# Fitting an antibody to an ArsR-type helix-turn-helix protein

This site on an HTH arsR-type domain-containing protein poses a mixed chemical problem. Its helices and strands display small nonpolar side chains and aromatic rings right beside positively charged arginines, and an antibody has to accommodate them all within one footprint.

Target sequence: MPETEHGRIGADAVAASEDSMPDWIDVFALCADATRMKILIAMHAAPDSSVSQLAAATSLGANTVTQALATLYKAGVVDVRADGRYRRWILTHPDVHRLLHQMQAPHSALHPEHHEP

Starting antibody Fv: VH: EVQLVQSGAEVKKPGESLKISCKGSGYIFALFNIAWVRQMPGKGLEWMGMIFPVDGDTRYSPSFQGQVTISADKSITTAYLQWSSLKASDTAMYYCAREGFEDIPALDYWGQGTLVTVSS VL: DIVMTQTPLSSPVTLGQPASISCRSSQSLLNKDGDTLLSWLQQRPGQPPRLLIYKVSNRFSGVPDRFSGSGAGTDFTLKISRVEAEDVGVYYCMQGGQLPDTFGGGTKVEIK

Computed backbone of the complex, before any changes:
């Protein structure tokens, strides 16, 4: 393969990604925080968690969990419903959900048909 | 700072409708329950019900079920208490209060109150 | 509905002396996390209520440390260690353990 064909293949890949790239940048920016990542990991493993359950799972203070959940809610990553006095939190962002799934199954890169060309 | 600002005092006649408001500021309004509390002249406090503005889930005390409507408009950070037909026995002070999250599961901030007087 | 019974109805107190207010619930106030959802409110004359204590014993932000809450089971106590003039008002216990939320009947604290 000529050197100019490597450059063209790369440019084509960048162009093909333009529509999805801003959304992925936003996802990575939200995940680039240890507190938010801990909470997202706990929520992924245990949907419908309350603030107190998330605080216990992450070893964070309830105020810290509440502030992080508010940030994630504003960003459209999580949603919440009433359950009497409790708030039940769930992940609603499909890309964040998929990312967390792959993180929690690190051997998932072992696709049976994953081949290096 | 967290603030709840209620609409002004009302003087009404029996049979009239009324909608009073509670505007929240200084916090993410949609994420906190808003409760309504009645205090009849010279009496104690009575919990009327609450709303969770995110999903509109509304809970009423049995004593007030069917007597009032609680609603919210999260786009203008406002909760409402509404009567379709006022009675003289509805004369009271009405407070809105915010319920904290599970870290402070209590009515942590209160509005200034709206006095409703219903008389012929 | 959970009935909240407060005693005394009135508590006249000499300035600088302690005051103690009792609240009893008709049933447990535990939630699913094992927290006891009992709070105390103060209503000064002509003012809205304000939160003093939540979850039995936790002071809310800005509440002086002369206010303390205690209790176990269905019996709860609010104490003011040294009553000041601004402590005059009516004090309410409130439960959030079961809907509908309910209040005690109130205790008037006044200076004698």
């Amino acid at each position: 393969m000529p050197e100019t064909e490597h450059g063209r293949i790369g440019a084509d890949a960048v162009a093909a990604s333009e529509d999805s790239m801003p959304d992925w940048i936003d996802v990575f920016a939200l995940c680039a925080d240890a507190t938010r990542m801990k909470i997202l990991i706990a929520m992924h493993a245990a949907p419908d968690s309350s603030v107190s359950q998330l605080a216990a799972a992450t070893s964070l203070g309830a105020n810290t969990v509440t502030q992080a959940l508010a940030t994630l809610y504003k960003a459209g990553v999580v949603d919440v419903r009433a359950d009497g006095r409790y708030r039940r939190w769930i992940l609603t962002h499909p890309d964040v959900h998929r990312l967390l799934h792959q993180m929690q199954a690190p051997h998932s890169a072992l696709h049976p048909e994953h081949h290096e060309p | 700072e967290v603030q709840l600002v209620q609409s002004g005092a009302e003087v009404k006649k029996p049979g009239e409708s009324l909608k009073i408001s509670c505007k929240g500021s200084g916090y993410i309004f949609a994420l906190f329950n808003i409760a309504w509390v009645r205090q009849m002249p010279g009496k104690g406090l009575e919990w009327m019900g609450m709303i969770f503005p995110v999903d509109g889930d509304t809970r009423y005390s049995p004593s007030f079920q069917g007597q009032v409507t609680i609603s919210a408009d999260k786009s203008i950070t406002t909760a409402y208490l509404q009567w379709s037909s006022l009675k003289a026995s509805d004369t009271a002070m009405y407070y809105c209060a915010r319920e904290g999250f599970e870290d402070i599961p209590a009515l942590d901030y209160w509005g200034q109150g709206t006095l409703v007087t219903v008389s012929s | 509905d959970i009935v909240m019974t407060q005693t005394p109805l009135s508590s006249p107190v000499t300035l600088g002396q302690p005051a103690s207010i009792s609240c009893r619930s008709s049933q447990s106030l535990l939630n699913k996390d094992g927290d006891t959802l009992l709070s105390w409110l103060q209503q000064r004359p002509g003012q809205p209520p304000r939160l003093l204590i939540y979850k039995v014993s936790n002071r809310f932000s800005g509440v002086p440390d002369r206010f303390s809450g205690s209790g176990a089971g269905t019996d709860f106590t609010l104490k003011i260690s040294r009553v000041e003039a601004e402590d005059v008002g009516v004090y309410y216990c409130m439960q959030g353990g079961q809907l509908p939320d309910t209040f005690g009947g109130g205790t008037k604290v006044e200076i004698k």

All structures and changes in binding described here come from computation, with nothing measured at the bench. HC and LC mark the antibody's heavy and light chains, and numbering runs sequentially along each chain. Each step mutates the best design so far.

## Step 1: HC F32I/LC K32L

Problem: What happens with isoleucine replacing phenylalanine in CDR-H1 and leucine replacing lysine in CDR-L1?

Solution: The design ranks higher, and both mutations are kept. LC L32 lies against target Y86 as the lysine did, but no longer puts a positive charge near target R88. HC F32 only grazed target R87, and isoleucine finds no lasting contact. HC F101 also shifts, from target T66 and W89 to A82 and R85. Reduced repulsion is a plausible explanation, though neither mutation is tested alone.

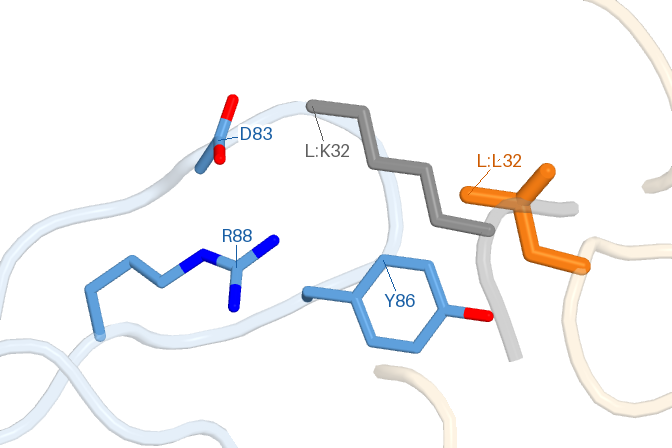
LC K32L near target D83, Y86 and R88, with the old side chain gray, the new one orange and target residues blue. The close-ups each come from a single predicted structure, whose polar contacts are dashed; the text follows the consensus of the predictions, so the two can differ.

## Step 2: HC N33F

Problem: How does phenylalanine fare in place of a small polar residue in CDR-H1?

Solution: The modelled interaction gets stronger, so HC N33F carries forward. Asparagine had no consistent partner, whereas the ring rests against target A82, R85 and R87. HC E102 also gains a salt bridge to target R87, and HC F101 moves back to target T66. Arginine offers a hydrocarbon stem and a flat cationic tip, both of which probably suit an aromatic neighbor.

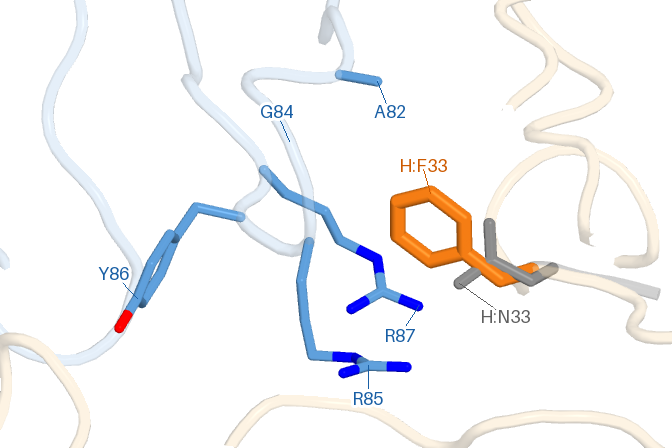
HC N33F with target A82, G84, R85, Y86 and R87.

## Step 3: LC D101W

Problem: What follows from swapping a CDR-L3 aspartate for tryptophan?

Solution: This variant ranks lower and is dropped. Aspartate formed a salt bridge with target R85. Tryptophan packs against that arginine instead, as HC P105 and LC L37 now do, but the extra packing apparently cannot replace the charge pair.

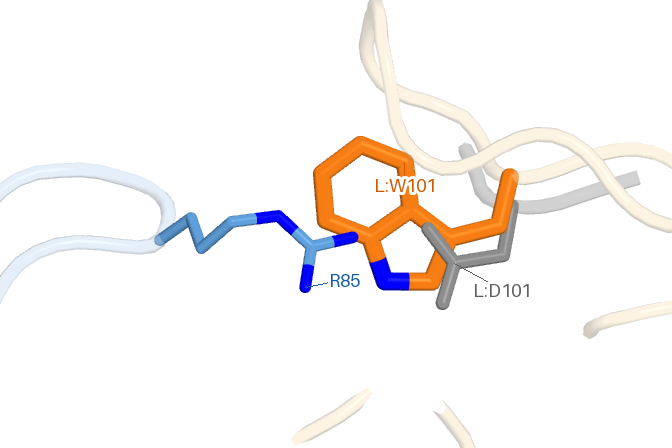
LC D101W beside target R85.

## Step 4: HC L31Y

Problem: How does tyrosine compare with leucine in CDR-H1?

Solution: It ranks lower, and leucine stays. Leucine sits against target A70, Y73 and W89 and makes a backbone hydrogen bond to R87. Tyrosine retains all of these and also reaches target V80, so the contacts do not explain the decline.

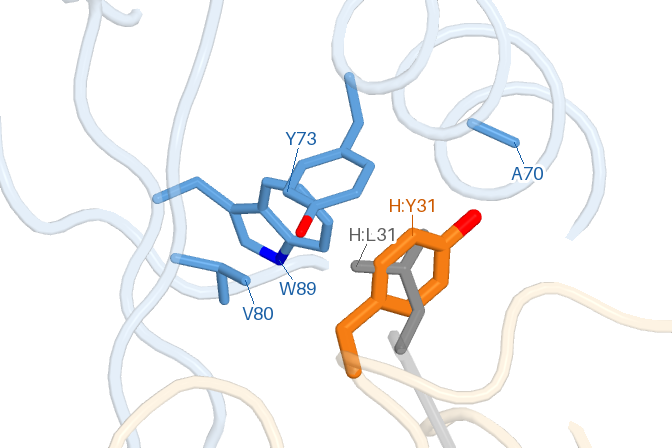
HC L31Y among target A70, Y73, V80 and W89.

## Step 5: HC L31E

Problem: What about glutamate at the same position?

Solution: HC L31E ranks far lower and is discarded. The antibody can no longer be placed reliably, leaving its new contacts unknown. A likely cause is the cost of stripping water from a carboxylate on the largely nonpolar patch that leucine covered.

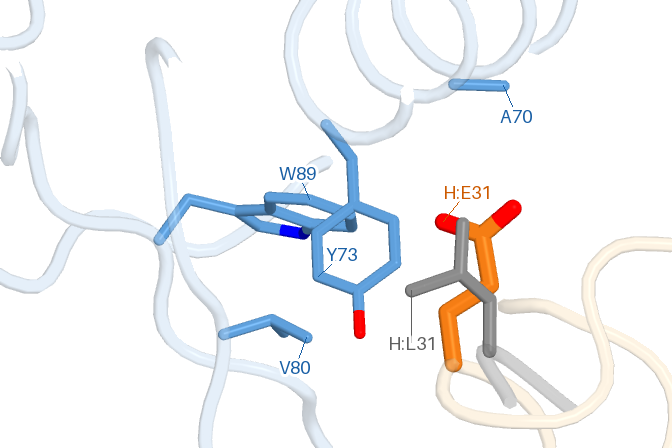
HC L31E with target A70, Y73, V80 and W89.

## Step 6: HC R59L

Problem: What does exchanging a CDR-H2 arginine for leucine do?

Solution: The ranking hardly moves, and arginine remains. Leucine settles against target G84, which arginine only brushed, and HC M50 meets target R85. Neither addition brings a clear benefit.

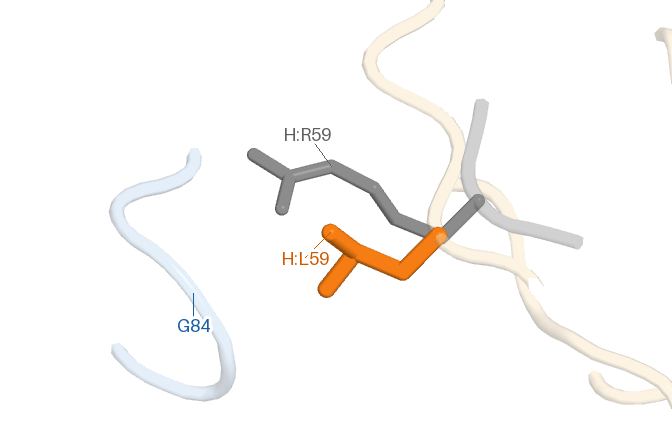
HC R59L near target G84.

## Step 7: LC N31W

Problem: How does the design respond to tryptophan replacing a CDR-L1 asparagine?

Solution: The modelled interaction gets weaker, so the mutation is left behind. Asparagine skimmed target Y86, while tryptophan presses on both R85 and Y86. However, neighboring LC L32 loses its backbone hydrogen bond to target Y86, suggesting that the bulky ring displaces the loop.

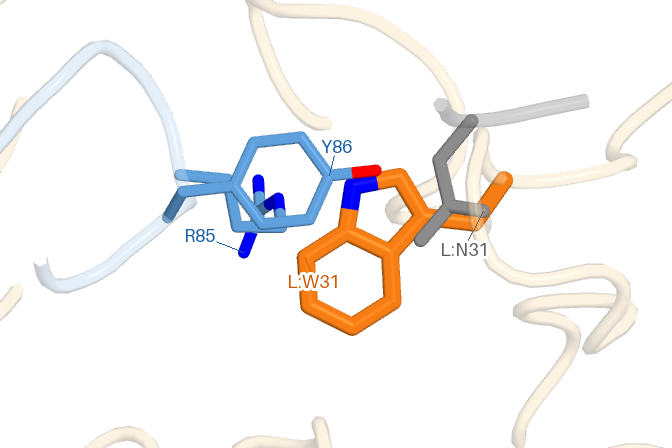
LC N31W beside target R85 and Y86.

## Step 8: HC V54A

Problem: What comes of trimming a CDR-H2 valine to alanine?

Solution: HC V54A ranks higher and joins the best design so far. Valine leaned on target V80, whereas alanine makes only glancing contact with Y73 and V80. Next door, HC D55 gains packing against target R81, although LC G96 loses a backbone hydrogen bond to target R85. The smaller side chain may let the loop sit more comfortably along the target strand.

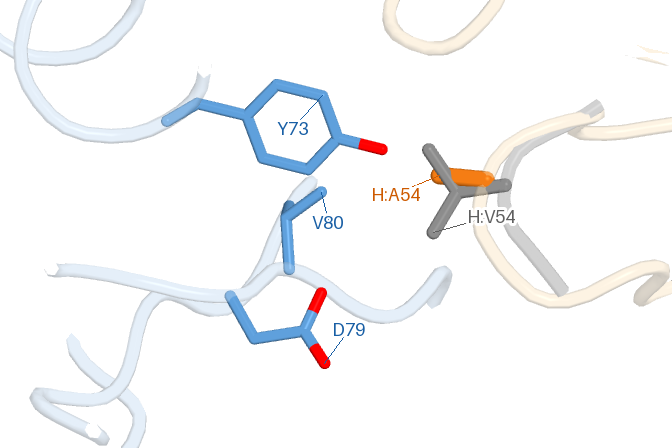
HC V54A with target Y73, D79 and V80.

## Step 9: HC F52D

Problem: What if a CDR-H2 phenylalanine becomes aspartate?

Solution: The design ranks far lower and is rejected, with no dependable binding arrangement predicted. The ring spanned target V80, R81, A82 and R87. Even with arginines nearby, a short acid presumably cannot substitute for that broad packing surface.

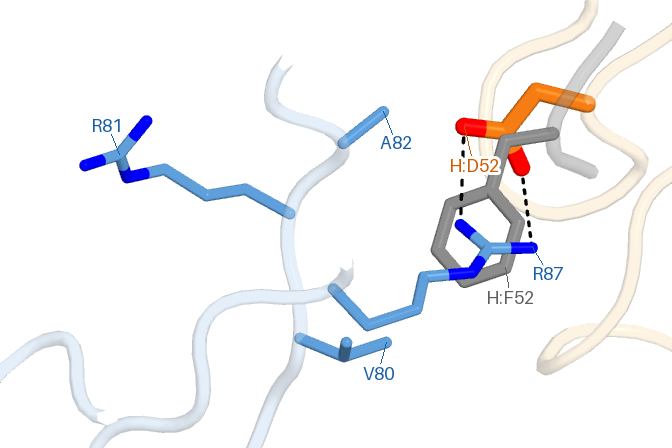
HC F52D with target V80, R81, A82 and R87.

## Step 10: HC E99K

Problem: What is the effect of reversing a charge in CDR-H3?

Solution: Lysine weakens the modelled interaction, so glutamate is retained. Glutamate lay along target R85 and formed a salt bridge with it, while lysine scarcely reaches R85 or R87. LC G96 and G97 gain backbone hydrogen bonds to target R85, but these seem insufficient to offset the loss of charge complementarity.

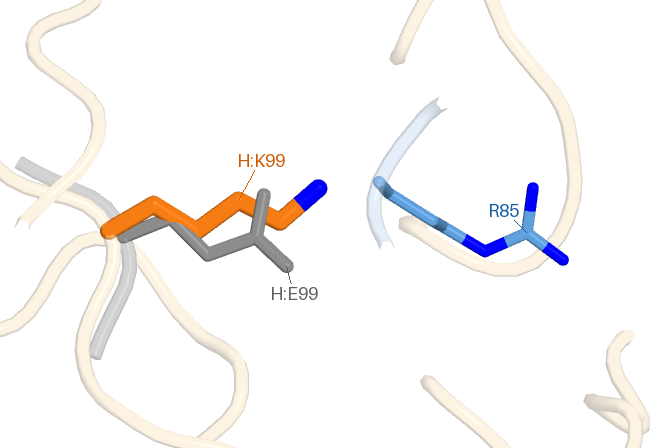
HC E99K beside target R85.

## Step 11: HC F101L/E102D

Problem: How do smaller side chains of similar character perform at neighboring CDR-H3 positions?

Solution: The pair ranks lower and is not kept. HC L101 still meets target T66 but loses the ring's contact with R87. HC D102 preserves glutamate's packing on target V51 and its salt bridge to R87. The missing aromatic contact is a reasonable suspect, but the shorter acid could also contribute.

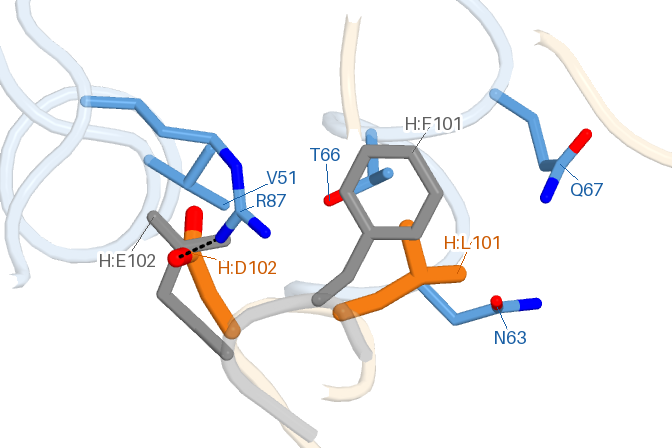
HC F101L/E102D with target V51, N63, T66, Q67 and R87.

## Step 12: HC E102W

Problem: What happens when that glutamate alone becomes tryptophan?

Solution: The modelled interaction gets weaker, and glutamate stays. Tryptophan keeps contact with target V51 and extends to S52 and A62, but gives up the salt bridge to R87. As in step 3, pairing with an arginine appears to be worth more than added bulk.

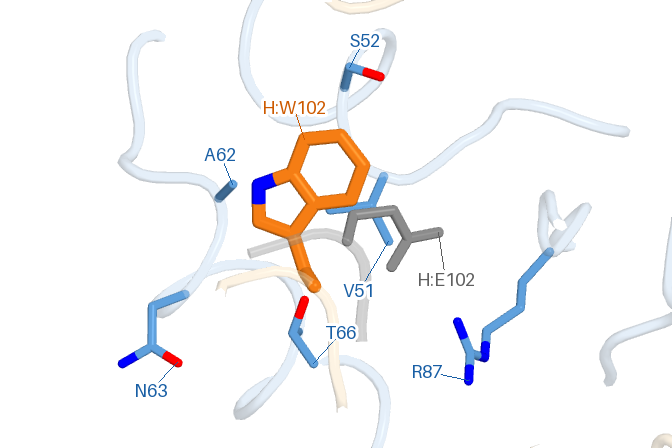
HC E102W among target V51, S52, A62, N63, T66 and R87.

## Step 13: HC R59Q

Problem: How does glutamine compare with the CDR-H2 arginine?

Solution: They rank about level, and the best design so far is unchanged. Arginine's faint contact with target G84 disappears, with nothing steady in its place. Together with step 6, this suggests a tolerant position at the rim.

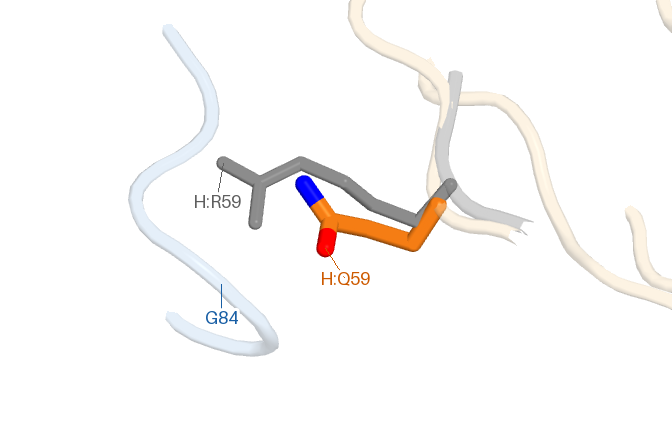
HC R59Q near target G84.

## Step 14: HC I28R/LC D33S

Problem: What results from adding an arginine to CDR-H1 while turning a CDR-L1 aspartate into serine?

Solution: The variant ranks far lower and is set aside. Its placement on the target is too uncertain to interpret. Previously, HC I28 rested against target A70 and K74, and LC D33 hydrogen-bonded to target S52. Arginine might repel target K74, and serine might fall short of target S52, but the effects cannot be separated.

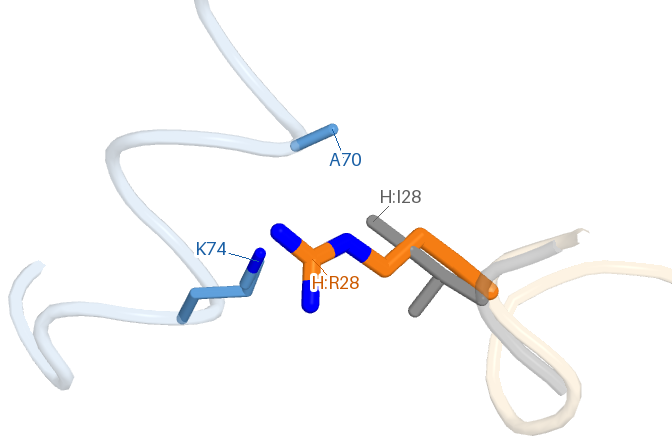
HC I28R near target A70 and K74, with the variant overlaid on the earlier design's pose.

## Step 15: HC A54D

Problem: What does aspartate do in place of the alanine introduced in CDR-H2?

Solution: The modelled interaction gets much weaker, so alanine is kept. Aspartate turns light touches on target Y73 and V80 into firm packing and hydrogen-bonds to Y73. It also sits close to the negative target D79, and HC D55 loses contact with target R81. Repulsion, perhaps with renewed crowding, probably outweighs the gains.

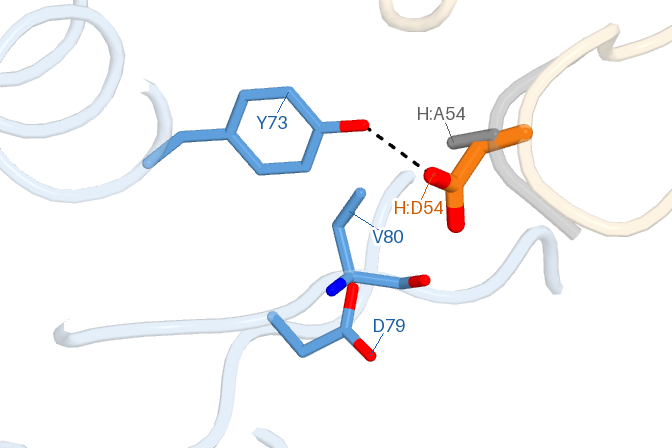
HC A54D with target Y73, D79 and V80.

## The final design

The best design overall combines HC F32I/N33F/V54A with LC K32L. It ranks far higher than the starting antibody, and its interface is predicted with confidence.

Final sequence: VH: EVQLVQSGAEVKKPGESLKISCKGSGYIFALIFIAWVRQMPGKGLEWMGMIFPADGDTRYSPSFQGQVTISADKSITTAYLQWSSLKASDTAMYYCAREGFEDIPALDYWGQGTLVTVSS VL: DIVMTQTPLSSPVTLGQPASISCRSSQSLLNLDGDTLLSWLQQRPGQPPRLLIYKVSNRFSGVPDRFSGSGAGTDFTLKISRVEAEDVGVYYCMQGGQLPDTFGGGTKVEIK

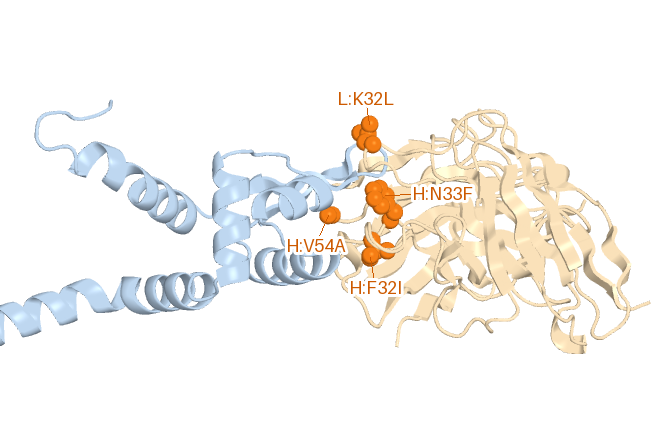
The final complex, with the target pale blue, the antibody pale orange and side chains that differ from the start as orange spheres.

## What this target wants

The predictions favor aromatic rings and acids working together around the target's arginines. Phenylalanines at HC 33, 52 and 101 all meet target R87, and between them cover the V80 to A82 strand, R85 and T66. HC E99 and LC D101 pair with target R85, while HC E102 pairs with target R87.

On the target helix bearing A70, Y73 and K74, the favored design uses aliphatic side chains, HC L31 and I28, with clearer evidence for the leucine. LC L32 lies against target Y86, and LC D33 hydrogen-bonds to target S52, though neither is tested alone. HC 54 does best with a small, neutral residue, while HC 59 tolerates both leucine and glutamine.

The predictions argue against acids at HC 31 and 52 or beside target D79, and against large rings at position 31 of either chain. They also disfavor trading a salt bridge for bulk or a like charge. Extra contact alone is a poor guide here: what seems to count is a side chain whose size and charge suit its neighbors.